How do you grip a surface that is both charged and greasy? This site, on a LuxR C-terminal-related transcriptional regulator from Gammaproteobacteria, mixes lysines and arginines with leucines and aromatic rings. A binder must cover the hydrophobic patches without burying unpartnered charges. The structures and binding effects described here may be plausible, but all are computed, not measured.

The target: IRDLFAPSSALLTHREKEILNKLRIGASNIEIARSLFISENTVKTHLYNLFKKIAVKNRTQAVSWANDNLRR

The starting antibody Fv: VH: QVHLVQSGAEVKKPGASVKVSCKASGYTSTDYGMHWVRQAPGQRLEWMGWIFINTGNTRYSQKFQDRVTITRDTSASTAYMELSSLRSEDTAVYYCALLGDGTEHNYAEIWGQGTMVTVSS VL: DIVMTQSPDSLAVSLGERATINCKSSQNLLREYLDEHLLAWYQQKPGQPPKLLFYWAYNRASGVPDRFSGSGSGTDFTLTISSLQAEDVAVYYCHQDLVYDVTFGGGTKVEIK

Predicted structure:
Amino acid sequence: IRDLFAPSSALLTHREKEILNKLRIGASNIEIARSLFISENTVKTHLYNLFKKIAVKNRTQAVSWANDNLRR
Amino acid sequence: QVHLVQSGAEVKKPGASVKVSCKASGYTSTDYGMHWVRQAPGQRLEWMGWIFINTGNTRYSQKFQDRVTITRDTSASTAYMELSSLRSEDTAVYYCALLGDGTEHNYAEIWGQGTMVTVSS
Amino acid sequence: DIVMTQSPDSLAVSLGERATINCKSSQNLLREYLDEHLLAWYQQKPGQPPKLLFYWAYNRASGVPDRFSGSGSGTDFTLTISSLQAEDVAVYYCHQDLVYDVTFGGGTKVEIK
């Protein structure tokens, strides 16, 4: 399969890592927005781009990826 | 101003390959995706694949995955689409594009001018 | 692949009248983690590349006139031109953008009656 180049945690921005860590603890988009002092639309934009970078389709997959690729 | 400039028209015989280039000018980040889309005369738009310029990660349409290779050269700000084993039905205009899903920062509505590829015997 | 079906294939509308273009997808386009539908609308005039009209179903792209509107949800979506102008003669495409499965509809040609 031509898509063998999986992204690593080194390719994520600081903000993307912050958002992914909030997902790991079960935060909703609104809760993430409040905790990072950004709009919910900004959170959605980060999530959309982040999910494309790490090739996941939903929150469950994103959390699984984070557990495998980010430290605690 | 950001714009995408594609290589010129090509005429090919069946069985050959074609490699179309797409240079992004006025764009300083590598944090963007580039799509390749084609349109045969009178036909719908067909998505061929995508590459994330920063990582080189690619996604291919199931229809084209056996014949298409998408690459990039970040030092030249250029992406490439190569289609092999050409057939007459591959006659089309080929576009590179930043297809917008609406992000303010990276996915502006930008299309290359198109590259006509004609496959004839 | 997700199949995108547009109707009608062509549409003739008098200047100033409403044009309605329908798009159906074979799968629900809602992505719950965004609470957005991953559907876009494009306009394409002869000899030109497509131009984005709407992304995430309802979000207007820059420079798109107010007479255009997007609506619908799930699998059924509509692009409406409330008062057709001469410059709106074009082929209109819907487009889905799931992570691995990007497809376009067959297009709807809009003409002046």
């Amino acid at each position: 399969i031509r898509d063998l180049f999986a992204p690593s945690s080194a390719l994520l921005t600081h903000r993307e890592k912050e958002i992914l860590n909030k997902l790991r603890i079960g935060a909703s988009n609104i809760e993430i927005a409040r905790s990072l002092f950004i709009s919910e639309n900004t959170v959605k934009t980060h999530l959309y781009n982040l999910f494309k970078k790490i090739a996941v389709k939903n929150r469950t997959q994103a959390v699984s990826w984070a557990n495998d690729n980010l430290r605690r | 101003q950001v714009h995408l400039v594609q290589s010129g028209a090509e005429v090919k015989k069946p069985g050959a390959s074609v490699k179309v280039s797409c240079k992004a000018s006025g764009y300083t980040s590598t944090d963007y995706g580039m799509h390749w889309v084609r349109q045969a005369p009178g036909q719908r738009l067909e998505w061929m694949g995508w590459i994330f310029i920063n990582t080189g990660n690619t996604r291919y349409s199931q229809k084209f995955q056996d014949r298409v290779t998408i690459t990039r050269d970040t030092s030249a700000s250029t992406a490439y689409m190569e289609l092999s084993s050409l057939r007459s039905e591959d006659t089309a205009v080929y576009y590179c594009a930043l297809l917008g899903d609406g992000t303010e920062h990276n996915y502006a509505e930008i299309w290359g001018q198109g590259t006509m590829v004609t496959v004839s015997s | 692949d997700i199949v995108m079906t547009q109707s009608p294939d062509s549409l003739a509308v008098s200047l100033g009248e409403r044009a309605t273009i329908n798009c159906k997808s074979s799968q629900n386009l809602l992505r719950e983690y965004l609470d957005e539908h991953l559907l876009a609308w494009y306009q394409q005039k002869p000899g030109q590349p497509p131009k984005l009209l709407f992304y995430w179903a309802y979000n207007r792209a820059s420079g798109v006139p107010d007479r255009f509107s997007g609506s619908g949800s799930g699998t059924d979506f509509t692009l409406t031109i409330s008062s057709l102008q001469a410059e709106d003669v074009a082929v209109y495409y819907c487009h889905q953008d799931l992570v691995y499965d990007v497809t376009f509809g067959g297009g709807t040609k809009v003409e002046i009656k």

Numbering runs sequentially along each chain. Binder residues are marked VH or VL; unmarked residues are the target's.

Could VL L34A/Y100D weaken the interaction? VL Leu34 packs against Lys44 and Tyr48, its backbone hydrogen-bonding to Lys44. VL Tyr100 lies against Ala55 and Lys57 and bonds to the Ala55 backbone.

Result: Yes, it is predicted to weaken it. No reliable pose emerges, perhaps because both substitutions remove packing surface.

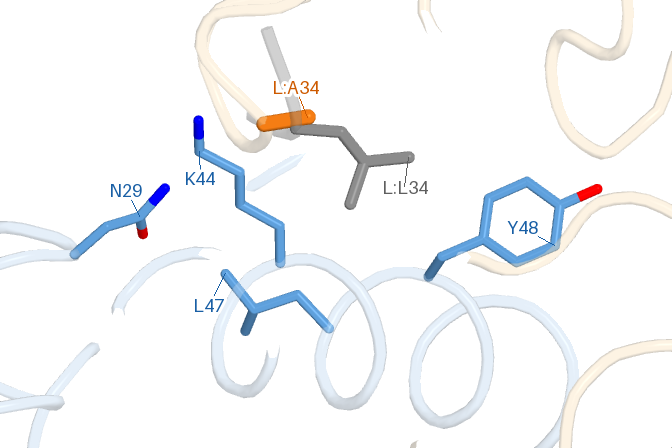
VL L34A near Asn29, Lys44, Leu47 and Tyr48, with the old side chain gray, the new one orange and target residues blue. Here and below, any dashes link polar atoms that lie close in one sampled model; only those that persist from model to model count as bonds in the text.

How might VL D35L/Y100L affect recognition? VL Asp35 only grazes Lys44, while VL Tyr100 has its contacts with Ala55 and Lys57.

Result: Predicted recognition suffers. Neither leucine finds a lasting contact. Leucine is hydrophobic but lacks tyrosine's flat ring and hydroxyl, which may be part of the cost.

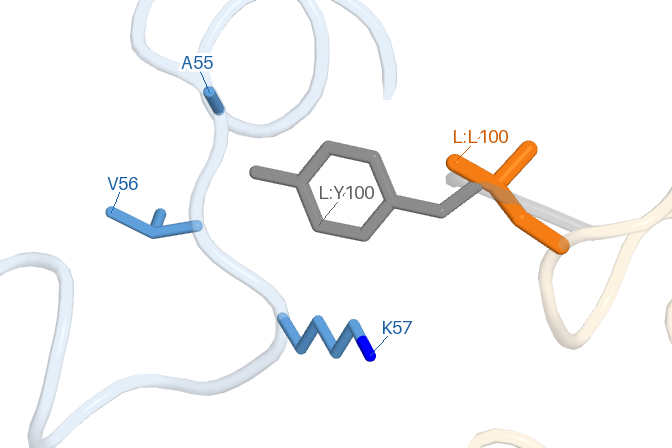
VL Y100L beside Ala55, Val56 and Lys57.

Does VH F52H strengthen binding? VH Phe52 rests against Lys53.

Result: Yes, modelled binding strengthens, and this becomes the best design so far. VH His52 still packs against Lys53, so the contacts alone don't explain the gain. A smaller, more polar ring may better suit a lysine's charged tip.

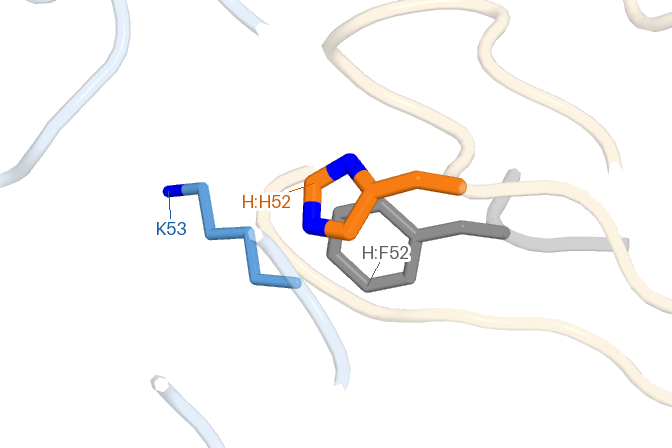
VH F52H beside Lys53.

Tighter or looser after VH T55D with VL R31V? VH Thr55 packs against Pro7 and Leu11; VL Arg31 brushes Lys57.

Result: Looser, by prediction. VH Asp55 keeps Leu11 but loses Pro7, and VL Val31 makes no stable contact, though VL Tyr33 picks up Lys57. A carboxylate is probably a poor neighbour for this hydrophobic patch.

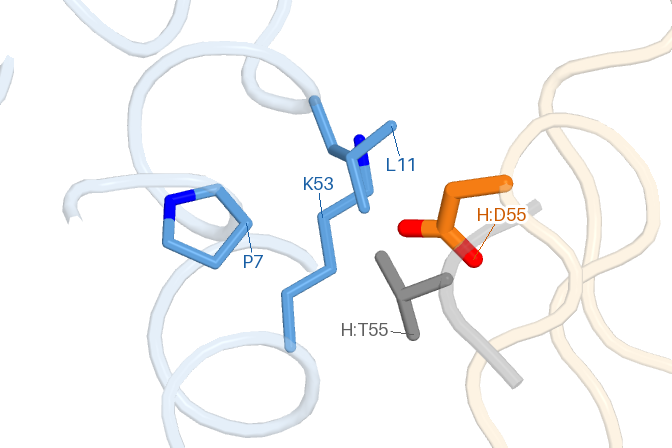
VH T55D near Pro7, Leu11 and Lys53.

True or false: VL E32D/L34Y would cost some binding. VL Glu32 lies against Arg59, and VL Leu34 against Lys44 and Tyr48.

Result: True, much of the predicted binding is lost, with no convincing pose. Both alanine and tyrosine at VL 34 have now accompanied this result, suggesting a space sized for leucine, though neither came alone.

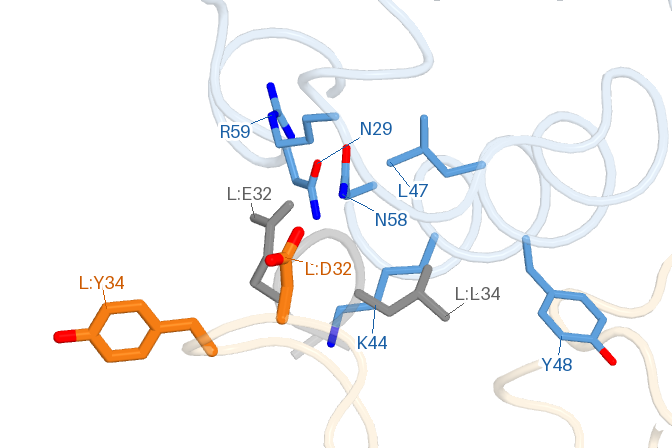
VL E32D/L34Y laid onto the earlier pose, near Lys44, Leu47, Tyr48 and Arg59.

Compared with the best design so far, does VH N57Q with VL R31H improve binding? VH Asn57 packs against Phe5; VL Arg31 skims Lys57.

Result: No, computed binding declines sharply, and the binder shifts. VH Gln57 leaves Phe5 and merely grazes Ser8. VL His31 gains Phe51 packing and a hydrogen bond to the Lys57 backbone, and other contacts appear, but these apparently don't make up for the altered fit.

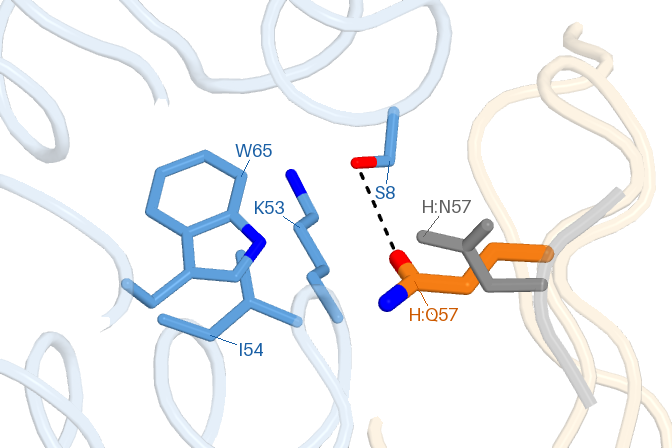
VH N57Q near Ser8, Lys53, Ile54 and Trp65, with the old binder laid onto the new pose.

Could VH D31N/L99K weaken the interaction? VH Asp31 forms a salt bridge with Lys53 but sits near the similarly negative Glu16. VH Leu99 hardly reaches Lys52.

Result: Unlikely; it is predicted to strengthen it, and both substitutions are kept. VH Asn31 hydrogen-bonds to Lys53 and packs against Thr13, while VH Lys99 brushes Tyr48 and Asn49. VH Gly100 and VH Asn106 gain hydrogen bonds to Asn49 and Ser39 respectively, and VH Glu104 a salt bridge to Arg15, though two VL packing contacts go. Relief of repulsion from Glu16 is plausible, but either substitution could be responsible.

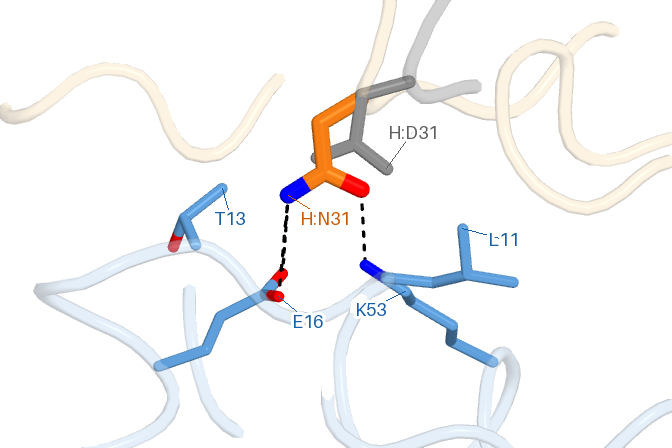
VH D31N among Leu11, Thr13, Glu16 and Lys53.

What does VH T30N do to recognition? VH Thr30 has no consistent contact with the target.

Result: Modelled recognition looks essentially the same. The asparagine finds no partner either, presumably being too distant, and is not kept.

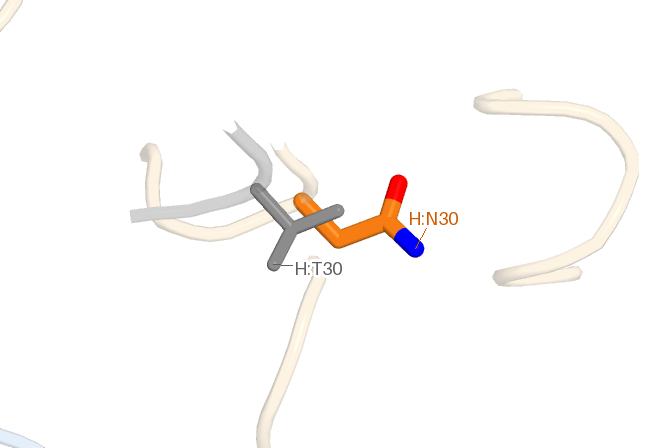
VH T30N, with no target residue close enough to draw.

Does VH N54Y with VL E36L strengthen binding? VH Asn54 just reaches Leu11. VL Glu36 packs against Lys44 and forms a salt bridge with it.

Result: No, predicted binding is far weaker, and no dependable pose is found. Leucine cannot balance the charge of Lys44, a likely cost, and the bulky tyrosine may also crowd the interface.

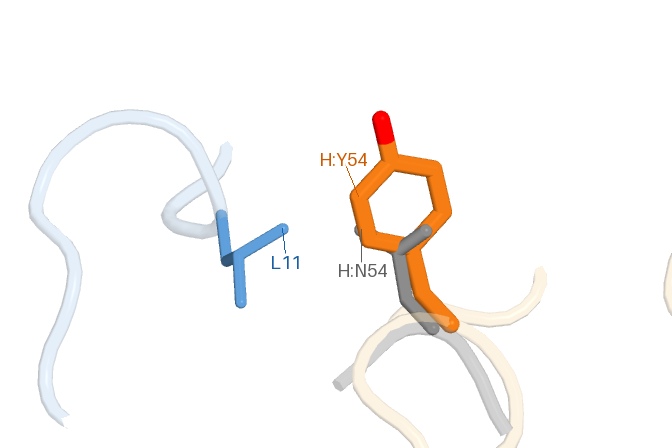
VH N54Y laid onto the earlier pose, near Leu11.

Tighter or looser after VH N57L/K99Y? VH Asn57 now packs against Leu4 and Phe5 and bonds to the Ala6 backbone. VH Lys99 lightly touches Tyr48 and Asn49.

Result: Looser, the prediction says. Both new side chains make only glancing contacts. VH Gly100 loses its bond to Asn49, and VH Asn106 loses Ser39 and Asn41, suggesting that tyrosine unsettles their loop, CDR-H3.

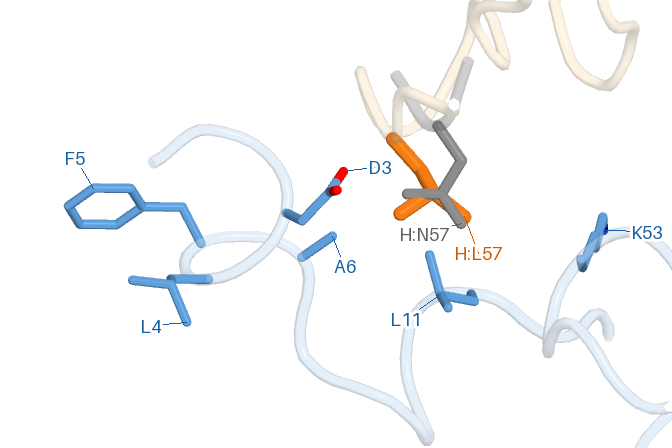
VH N57L among Asp3, Leu4, Phe5, Ala6, Leu11 and Lys53.

True or false: VH G100S with VL D97E would cost some binding. The VH Gly100 backbone bonds to Asn49. VL Asp97 packs against and hydrogen-bonds to Tyr48, and forms a salt bridge with Lys52.

Result: True, the predicted loss is large. VH Ser100 and VL Glu97 keep those hydrogen bonds, but the Tyr48 packing and salt bridge vanish, as do CDR-H3 contacts with Ser39, Asn41 and Thr45. Glutamate's extra carbon may misplace the charge, and serine may strain the loop.

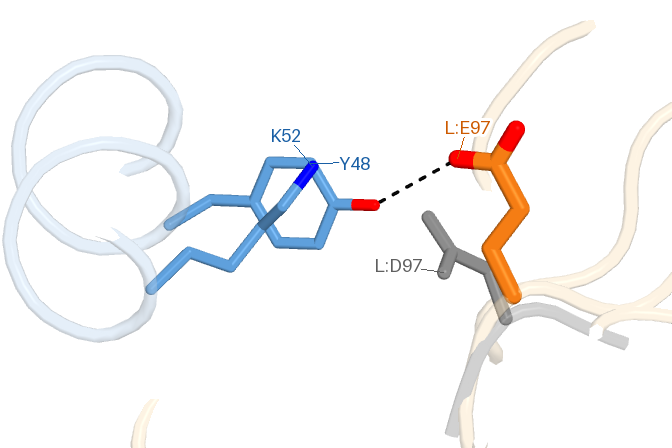
VL D97E beside Tyr48 and Lys52.

Is binding improved over the best design so far by VH T58I/D101I? VH Thr58 shares a backbone-to-backbone hydrogen bond with Leu4; VH Asp101 grazes Asn49.

Result: Yes, computed binding improves, and both are carried forward. VH Ile58 only brushes Asp3 and Leu4, and VH Ile101 has no persistent contact, so their own contacts don't explain it. The benefit may be indirect: VL Tyr33 gains packing against Asn58, and VL Leu34 against Leu47.

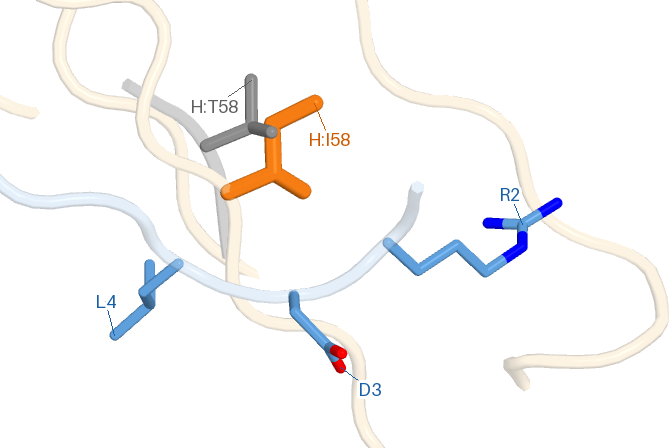
VH T58I near Arg2, Asp3 and Leu4.

Could VH T55S with VL Y33W weaken the interaction? VH Thr55 packs against Pro7, Leu11 and Lys53. VL Tyr33 nestles among Leu47, Phe51, Lys57, Asn58 and Arg59, its backbone bonded to Asn29.

Result: Yes, it likely weakens it greatly. VL Trp33 keeps most of those contacts and adds Tyr48, but the pose moves and VH Ser55 scarcely reaches Leu11. The larger ring may displace the binder, and threonine's lost methyl may matter too.

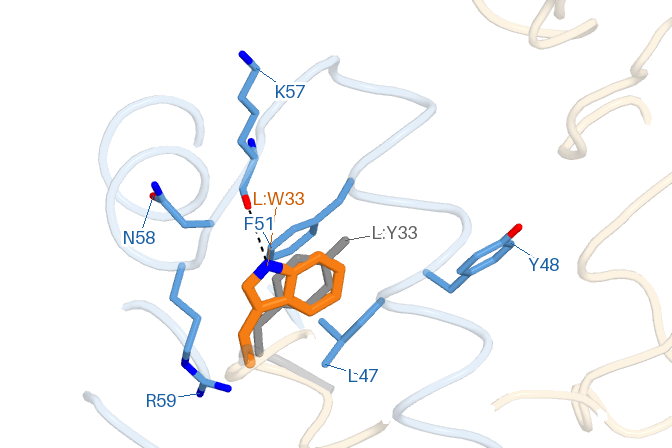
VL Y33W among Leu47, Tyr48, Phe51, Lys57, Asn58 and Arg59.

How does recognition respond to VH N57I/N106Y? VH Asn57 currently packs against Phe5 and bonds to the Lys53 backbone; VH Asn106 rests against Asn41.

Result: Predicted recognition suffers. Both replacements touch the target only lightly, and the binder shifts. It gains contacts with Thr42 and Tyr48 but loses others, including the VH Thr103 bond to His46. The extra bulk may fit poorly.

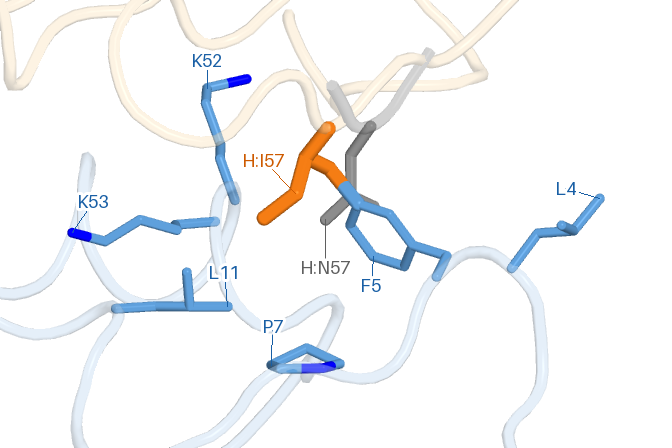
VH N57I near Phe5, Pro7, Leu11 and Lys53.

Does VH G100F with VL E36Q strengthen binding? VH Gly100 bonds to Asn49 through its backbone, and VL Glu36 pairs with Lys44.

Result: No, modelled binding is much weaker, without a credible pose. Glutamine keeps glutamate's shape but not its charge, and phenylalanine may not fit in glycine's place. Both explanations agree with earlier variants, though neither is isolated.

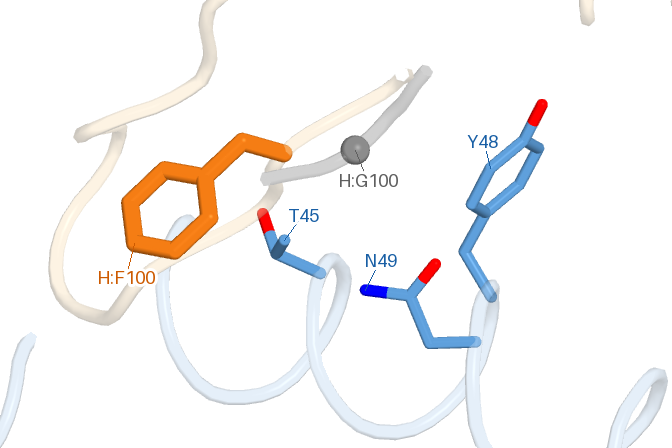
VH G100F laid onto the earlier pose, near Thr45, Tyr48 and Asn49.

Tighter or looser after VH N54S/N57V? VH Asn54 skims Leu11 and Lys53; VH Asn57 has its Phe5 packing and Lys53 backbone bond.

Result: Neither, really, by prediction, and the pair is not kept. VH Ser54 makes the same light contacts, while VH Val57 loses the hydrogen bond and just brushes Phe5 and its neighbours. That bond seems dispensable; compact size may matter more.

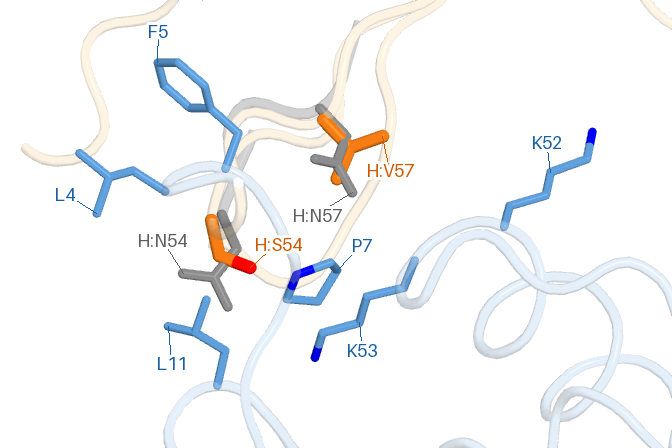
VH N54S/N57V near Phe5, Pro7, Leu11 and Lys53.

The best design overall carries VH D31N/F52H/T58I/L99K/D101I and an unchanged VL. It has a confidently modelled interface and is predicted to bind far better than the start.

Its sequence: VH: QVHLVQSGAEVKKPGASVKVSCKASGYTSTNYGMHWVRQAPGQRLEWMGWIHINTGNIRYSQKFQDRVTITRDTSASTAYMELSSLRSEDTAVYYCALKGIGTEHNYAEIWGQGTMVTVSS VL: DIVMTQSPDSLAVSLGERATINCKSSQNLLREYLDEHLLAWYQQKPGQPPKLLFYWAYNRASGVPDRFSGSGSGTDFTLTISSLQAEDVAVYYCHQDLVYDVTFGGGTKVEIK

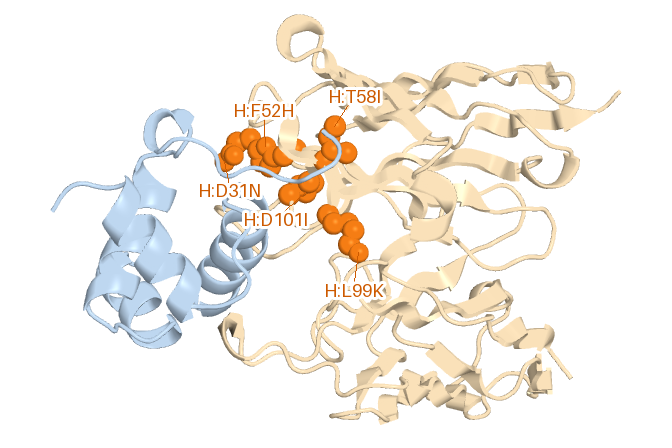
The final complex, with the target pale blue, the binder pale orange and side chains that differ from the start as orange spheres.

So what does this target want? On VL, the predictions favor tyrosine at 33 against Leu47, Phe51 and Arg59, leucine at 34 against Leu47 and Tyr48, glutamate at 36 for Lys44, and the shorter aspartate at 97 for Lys52.

On VH, they favor histidine at 52 against Lys53, neutral asparagine at 31 bonding to both Glu16 and Lys53, threonine at 55 against Pro7 and Leu11, and something compact at 57. CDR-H3 contributes Gly100 at Asn49, Thr103 at His46, Glu104 at Arg15, and Asn106 and Tyr107 at Asn41.

They disfavor neutralising VL Glu36, lengthening VL Asp97, resizing VL Tyr33 or VL Leu34, and giving VH Gly100 a side chain. Only the VH His52 gain comes from a lone substitution; the other preferences are inferred from paired changes and modelled contacts.